The target is the cyanophage baseplate Pam3 plug gp18 domain-containing protein from Asaia.

Target sequence: MTGIIPLTATPYQTLNIVLDGQNIRLDVQQRRTGVYLNVWLNDVQVVAGALALTDTYIVRAAYLGLPGDFAFIDLQGSDDPDYSGFGTRWFLFYSGA

Starting minibinder: DIDKKKLKKAMQKALKIRAEKGFSGISEDIFEELRKEAPEEAKGIKNEKDFFEFIDEMLKELNQ

Here is the predicted structure of the unmutated complex.
Amino acid sequence: MTGIIPLTATPYQTLNIVLDGQNIRLDVQQRRTGVYLNVWLNDVQVVAGALALTDTYIVRAAYLGLPGDFAFIDLQGSDDPDYSGFGTRWFLFYSGA
Amino acid sequence: DIDKKKLKKAMQKALKIRAEKGFSGISEDIFEELRKEAPEEAKGIKNEKDFFEFIDEMLKELNQ
Repeated sequence: MTGIIPLTATPYQTLNIVLDGQNIRLDVQQRRTGVYLNVWLNDVQVVAGALALTDTYIVRAAYLGLPGDFAFIDLQGSDDPDYSGFGTRWFLFYSGA
Repeated sequence: DIDKKKLKKAMQKALKIRAEKGFSGISEDIFEELRKEAPEEAKGIKNEKDFFEFIDEMLKELNQ
């Protein structure tokens, strides 16, 4: 599966999604220093507190067992994401197998 | 060398058009905008799968 994961413009959100046949829990948190992701694969946390940088795949580690990776895309420039712009300026992209 | 800024600009315009249309289906407006900004790279984009592969390729180029 490859596509855009819809996010809400809120400081904290948790999504339960099926990606490439796997149960993924994605926690998206706004902190003072940036947006951070936590990822669970089949109820096992495989990513803890990964900082989201613009135009950069966040996990970068197939050895964690994830079927793909996530990246934020800034529609207006090259700035790191902020929760206030989810759904309008920064889009979460997932690229899988 | 590929013009990374040009590729990113094309991707941004295409995603903005898709977001304005509510992320439903494939729109020729998306492909037309890509062709304006990156005509050689956009020649083979015919469907949504090709478009997402274009985004993946651009991300890989920007992270080199």

The structures and binding outcomes here are all computed predictions, with no affinity measurements behind them.

## F52->I

The binder's F52, in helix 4, rests against the target's T2, G3 and F93. Should F52->I go into an affinity-maturation round? It's optional, since predicted binding is about the same. Isoleucine keeps T2 and F93 but lets go of G3. Nearby, the binder's D56 gives up a hydrogen bond to the target's Y57 and settles against T2 and F93, which may help even things out. The starting design remains the running best.

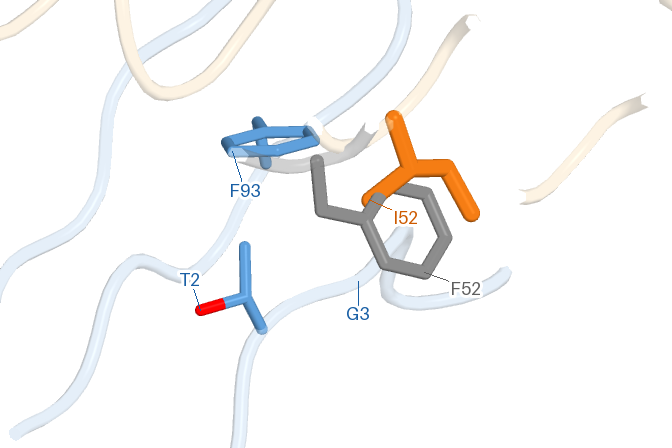
F52->I beside the target's T2, G3 and F93, with the old side chain gray, the new one orange and target residues blue. In every panel, a dashed line is a polar contact in that particular model; the discussion ignores those that don't recur across predictions.

## L59->A

Further along helix 4, L59 nestles among the target's D55, Y57, A71 and F93. Would L59->A be worth keeping? No, predicted binding declines. The mutant has no reliable docked position, so its contacts can't be read. Alanine's lone methyl group probably leaves a gap where leucine fills the space between those residues. L59 stays.

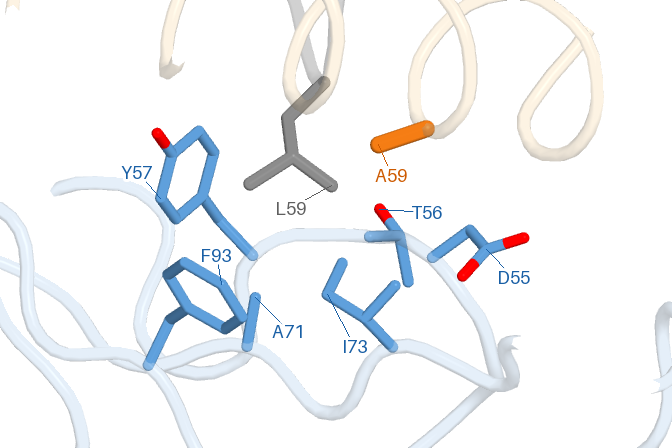
L59->A with the target's D55, Y57, A71 and F93.

## I55->V

The binder's I55, also in helix 4, leans on the target's F93. True or false: I55->V makes a weaker binder. False; predicted binding hardly shifts. Valine is one carbon smaller but still reaches F93, so either branched hydrophobic side chain seems adequate. The running best keeps I55.

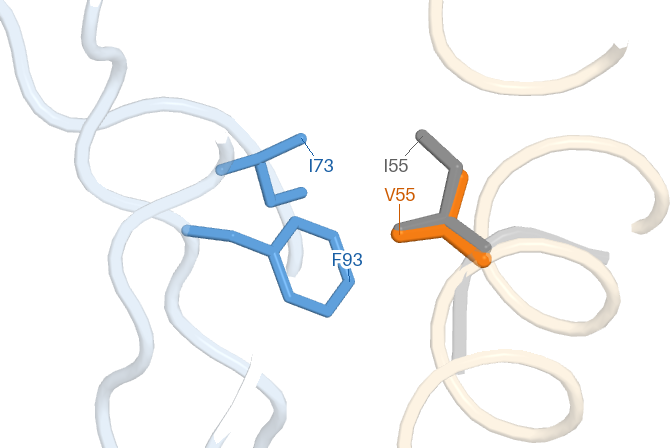
I55->V near the target's I73 and F93.

## F52->W

Back to the binder's F52 and its patch of target residues T2, G3 and F93. Before F52->W goes on the order sheet, does it hurt binding? No, it is predicted to help a great deal. Tryptophan holds those contacts and extends to the target's I4, while the binder's L59 picks up the target's I73. The broader ring system likely covers more of this patch, where glycine's lack of a side chain leaves room for a flat face. This mutant becomes the running best.

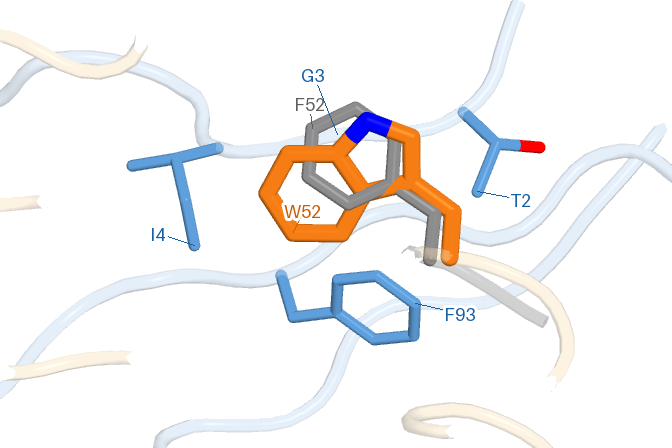
F52->W with the target's T2, G3, I4 and F93.

## K8->S

In binder helix 1, K8 forms a salt bridge with the target's D55 and hydrogen bonds to S78 and the backbone of G77. Say we engineer in K8->S: gain, loss or no real change? A large predicted loss, with no convincing placement on the target. Serine is polar, but it presumably lacks both the reach and the positive charge to tie these target loops to the binder. K8 stays.

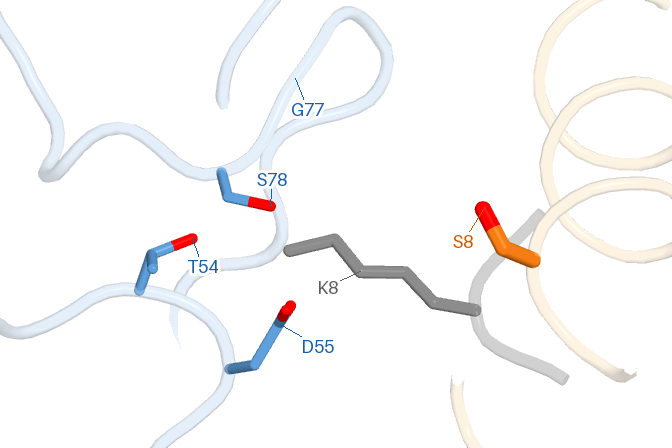
K8->S, overlaid on the earlier design's pose, near the target's D55, G77 and S78.

## L7->A

Next door in helix 1, the binder's L7 has no consistent contact with the target. In which direction does L7->A push binding? Upward, in the prediction. Alanine makes no lasting contact either, so the interface doesn't explain the gain. Alanine favors helices and might help the binder's own fold, though that is a guess. L7->A joins W52 in the running best.

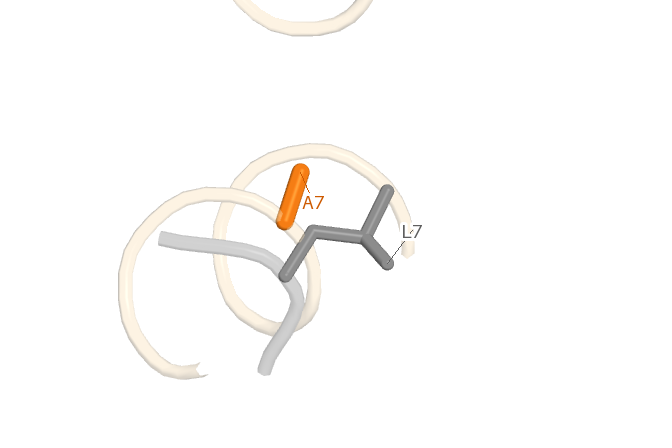
L7->A, with no target residue close enough to draw.

## L15->G

L15, in binder helix 1, lies against the target's I73 and L75. Does L15->G belong in the next maturation round? No, it is predicted to undermine binding badly. Glycine makes a backbone-to-backbone hydrogen bond with L75, but the hydrophobic contacts vanish. The binder's K16 also loses its hold on L75, and its Q12 loses a hydrogen bond to the target's D74 backbone. Removing leucine probably bares a greasy patch, and glycine may loosen the helix too. L15 is retained.

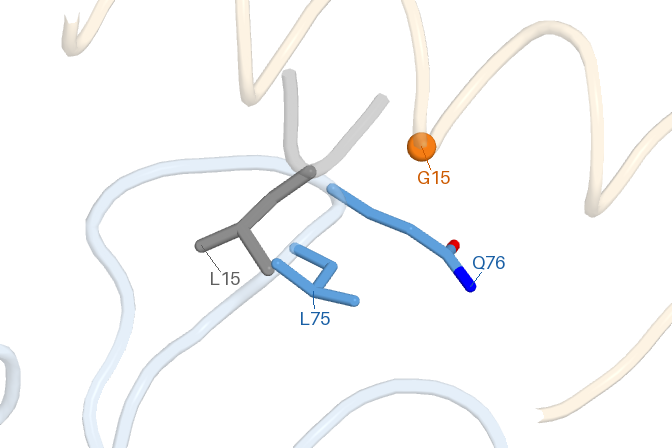
L15->G by the target's L75 and Q76, with the old binder overlaid on the new pose.

## S24->E

S24 sits in a binder loop and doesn't regularly meet the target. If we adopted S24->E, would it earn its place? Not especially, as predicted binding changes little. Glutamate finds no steady partner on the target either, which suggests its charge has little to attract or repel there. The running best keeps S24.

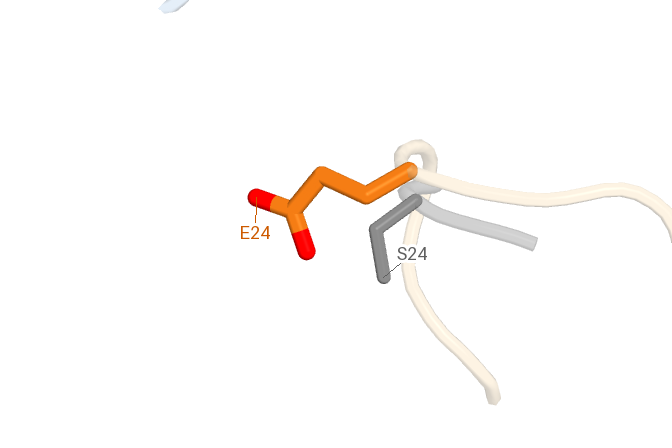
S24->E, with no target residue within drawing range.

## K8->E

In the running best, K8 lies against the target's D55, forms a salt bridge with it, and hydrogen bonds to the backbones of D74 and G77. True or false: K8->E weakens binding. True, and the predicted drop is large. The mutant can't be docked with any certainty. Glutamate would bring a negative charge up to D55 and has no hydrogen to donate to backbone carbonyls, so it likely clashes electrostatically where lysine fits. We keep K8.

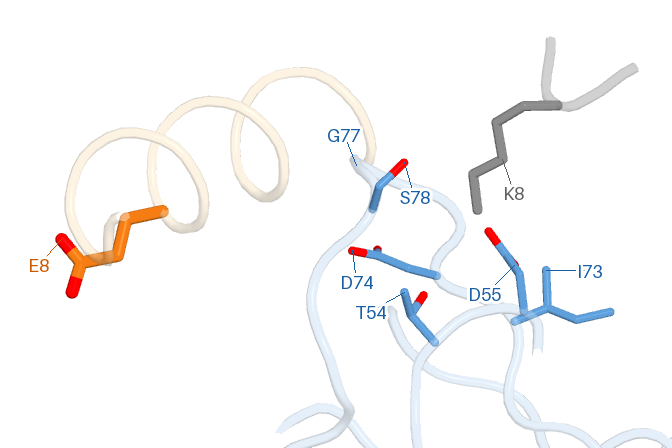
K8->E, superimposed on the earlier design's pose, near the target's D55, D74, G77 and S78.

## Q12->S

The binder's Q12, a turn further along helix 1, touches the target's L75 and hydrogen bonds to the backbones of D74 and G77. Before we order Q12->S, will binding suffer? No, it is predicted to be essentially neutral. Serine only grazes D74 and L75, while the binder's N63 gains contact with the target's T56. Glutamine's hydrogen bonds may be worth little more than the bonds to water they replace. Q12 stays in the running best.

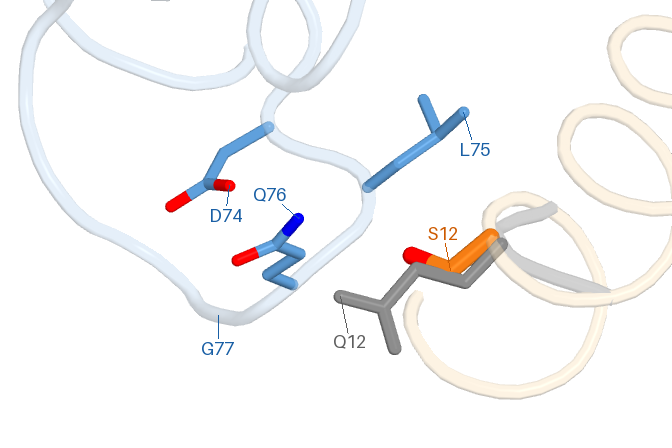
Q12->S beside the target's D74, L75, Q76 and G77.

## L59->K

The binder's L59 now sits among the target's D55, Y57, I73 and F93. Suppose we build L59->K: gain, loss or neither? A large predicted loss, and no dependable bound arrangement emerges. Although D55 offers a negative charge, the site is mostly hydrophobic, and burying lysine's charged tip there is probably costly. Taken with the alanine mutant, this suggests the position needs both bulk and nonpolar character. L59 stays.

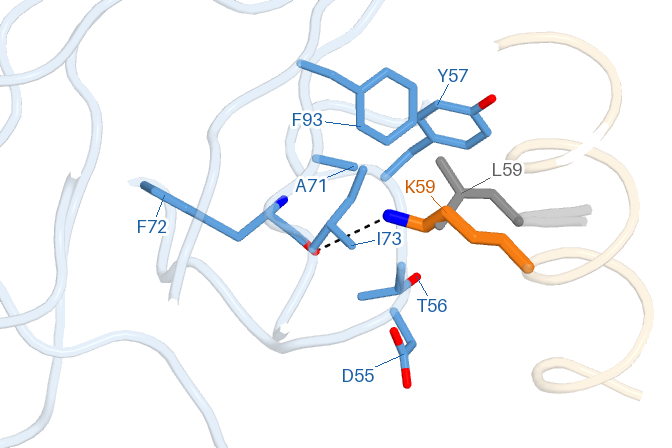
L59->K among the target's D55, Y57, I73 and F93.

## K8->T

The binder's K8 still links the target's D55 to the backbones of D74 and G77. Which way does K8->T move binding? Downward, by prediction. Threonine just brushes the target's D55 and S78, with the salt bridge and hydrogen bonds gone. The contacts don't reveal why it costs less than serine, but every replacement tried here points to a need for a long, positive side chain. K8 is kept.

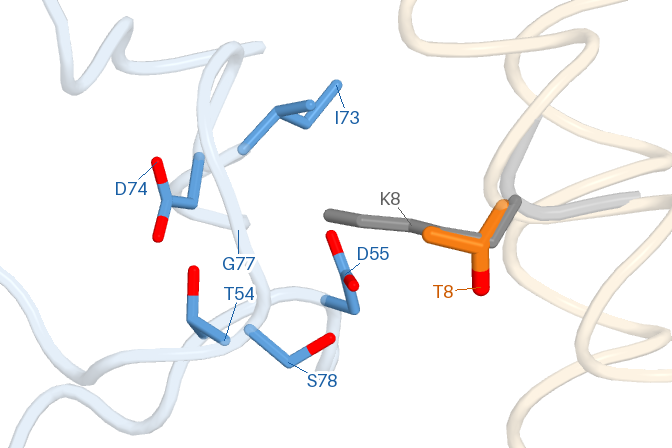
K8->T near the target's D55, D74, G77 and S78.

## A19->K

A19, in binder helix 1, makes only glancing contact with the target's L75 and F91. Should A19->K advance to affinity maturation? No, predicted binding falls sharply, and the mutant has no trustworthy position on the target. A long, charged side chain probably crowds those two hydrophobic residues. A light contact can evidently mark a spot with little room to spare. A19 remains.

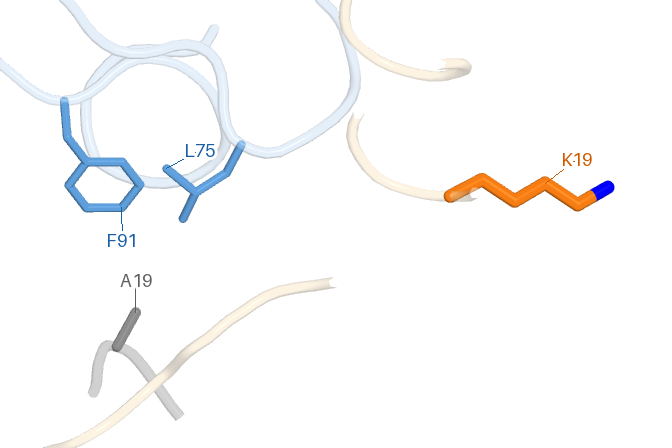
A19->K, placed on the earlier design's pose, next to the target's L75 and F91.

## M11->Q

From binder helix 1, M11 presses against the target's I73. Is M11->Q a substitution worth keeping? No, predicted binding declines steeply, leaving the docking too uncertain to interpret. Glutamine is close to methionine in size, so polarity is the likely problem: its amide wants hydrogen bonds that an isoleucine side chain can't supply. The running best keeps M11.

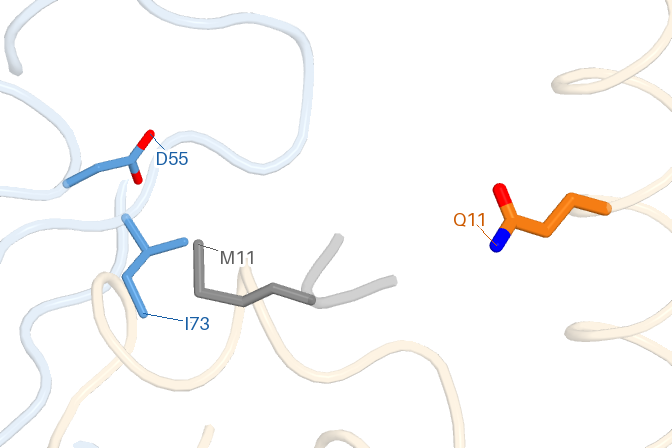
M11->Q, overlaid on the earlier design's pose, near the target's D55 and I73.

## F31->L

F31 belongs to binder helix 2 and has no stable contact with the target. True or false: F31->L makes the binder weaker. False; it is predicted to become stronger. Leucine doesn't engage the target either, so the contacts offer no explanation, although a better fit among the binder's own helices is possible. F31->L is carried into the running best alongside W52 and A7.

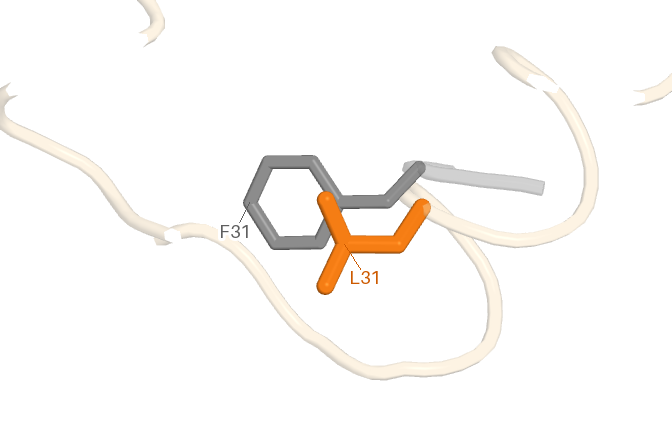
F31->L, with no target residue near enough to show.

## W52->I

In the current model, the binder's W52 covers the target's T2, G3, I4 and F93 and hydrogen bonds to the T2 backbone. Before W52->I is ordered, does it harm binding? Yes, predicted binding suffers heavily. Isoleucine reaches only T2 and F93, and the binder's K8 and K16 lose hydrogen bonds to the target's D74 and L75 backbones, respectively. Isoleucine could stand in for phenylalanine earlier, but it seems unable to supply tryptophan's extra coverage. W52 stays.

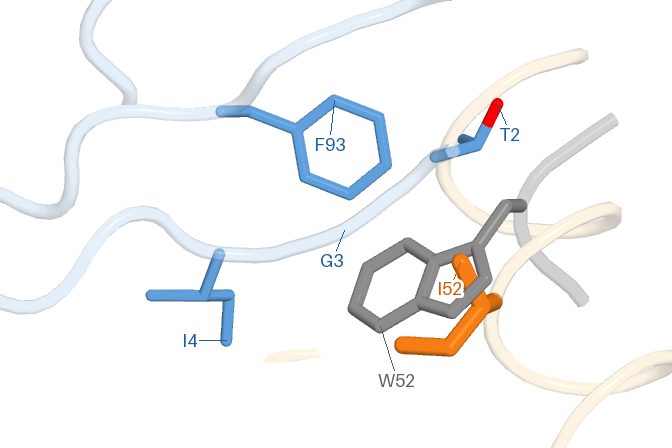
W52->I with the target's T2, G3, I4 and F93.

## W52->N

Start again from the binder's W52, spread over the target's T2, G3, I4 and F93 and bonded to the T2 backbone. With W52->N, do we gain, lose or break even? We lose, according to the prediction, though less than with isoleucine. Asparagine gives up G3 and I4 but still touches T2 and F93. It also preserves the backbone hydrogen bond, which may soften the loss, as may a hydrogen bond gained between the binder's D56 and the target's S95. W52 is retained.

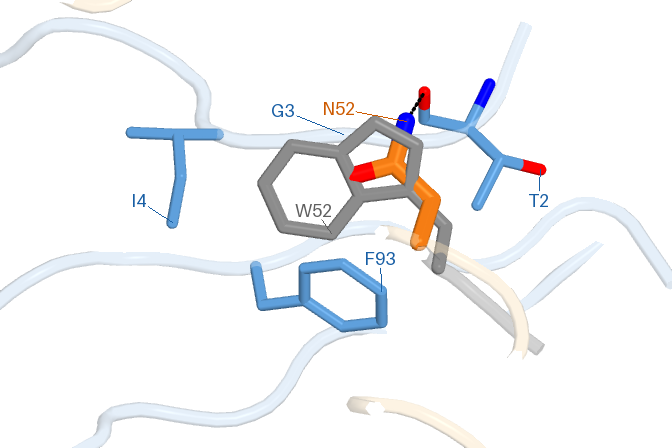
W52->N beside the target's T2, G3, I4 and F93.

## W52->L

The binder's W52 offers that same target patch, T2, G3, I4 and F93, both a broad surface and a hydrogen bond. Where does W52->L send predicted binding? Far downward. Leucine touches T2 and G3 but misses I4 and F93, and its side chain can't hydrogen bond. The binder's K8 and K16 lose the same bonds as with isoleucine. Hydrophobicity alone appears insufficient here, and tryptophan likely succeeds by combining breadth with a hydrogen-bond donor. We keep W52.

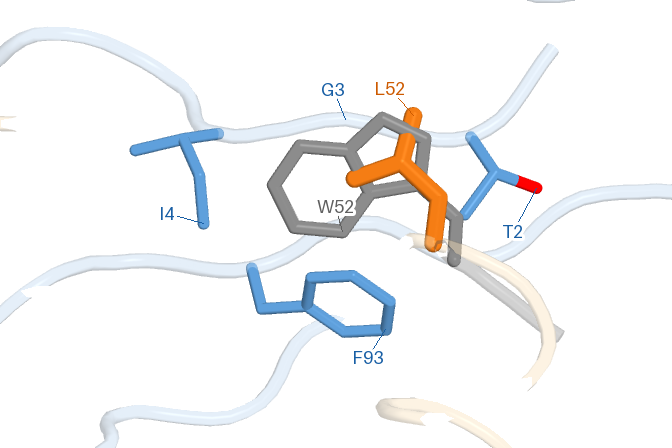
W52->L against the target's T2, G3, I4 and F93.

## G25->P

G25 lies in a binder loop, without any sustained contact with the target. Should G25->P go into the maturation round? Yes, it is predicted to boost binding. Proline makes no steady contact itself, though the binder's D56 gains a hydrogen bond to the target's S95. Swapping flexible glycine for rigid proline may steady the loop and the helices around it, but the contacts don't establish that. This mutant becomes the running best.

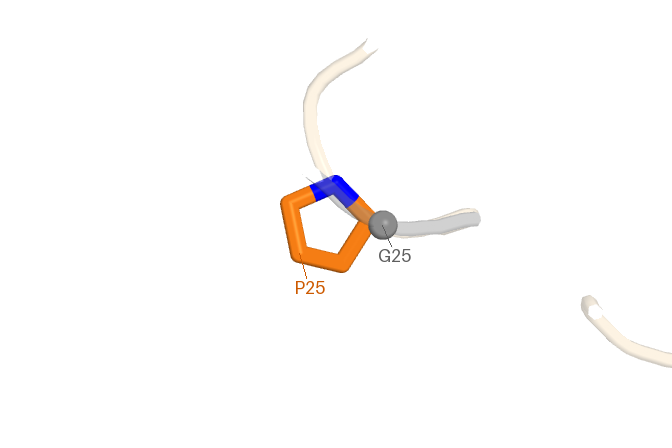
G25->P, with no target residue close enough to appear.

## What this target wants

The best design overall carries L7->A, G25->P, F31->L and F52->W. It is predicted to bind far better than the start, with a confidently modelled interface.

Final sequence: DIDKKKAKKAMQKALKIRAEKGFSPISEDILEELRKEAPEEAKGIKNEKDFWEFIDEMLKELNQ

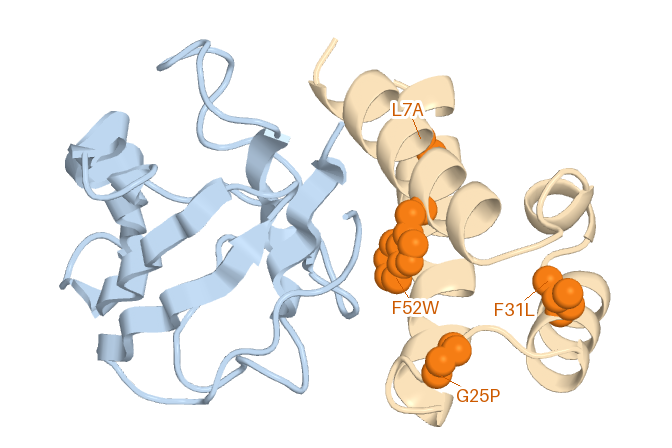
The final complex, with the target pale blue, the binder pale orange and the side chains that differ from the start as orange spheres.

The predictions favor a binder that lays helices 1 and 4 over the target's hydrophobic I4, I73, L75, F91 and F93. They favor tryptophan at binder position 52, spanning the target's T2, G3, I4 and F93, and substantial nonpolar side chains at binder positions 11, 15 and 59. Position 8 does best with lysine, which pairs with the target's D55 and reaches the backbone of D74 and G77. Position 19 appears to need something small and uncharged.

The binder's K16, F23, D56, L62 and N63 also meet the target in the final model, but their importance is untested. Binder positions 12, 24 and 55 tolerate the substitutions tried, while A7, P25 and L31 show that predicted gains can come from outside the interface.

The predictions argue against shortening K8 or reversing its charge, putting polar groups at 11 or 59, putting lysine at 19, and trimming L15, L59 or W52.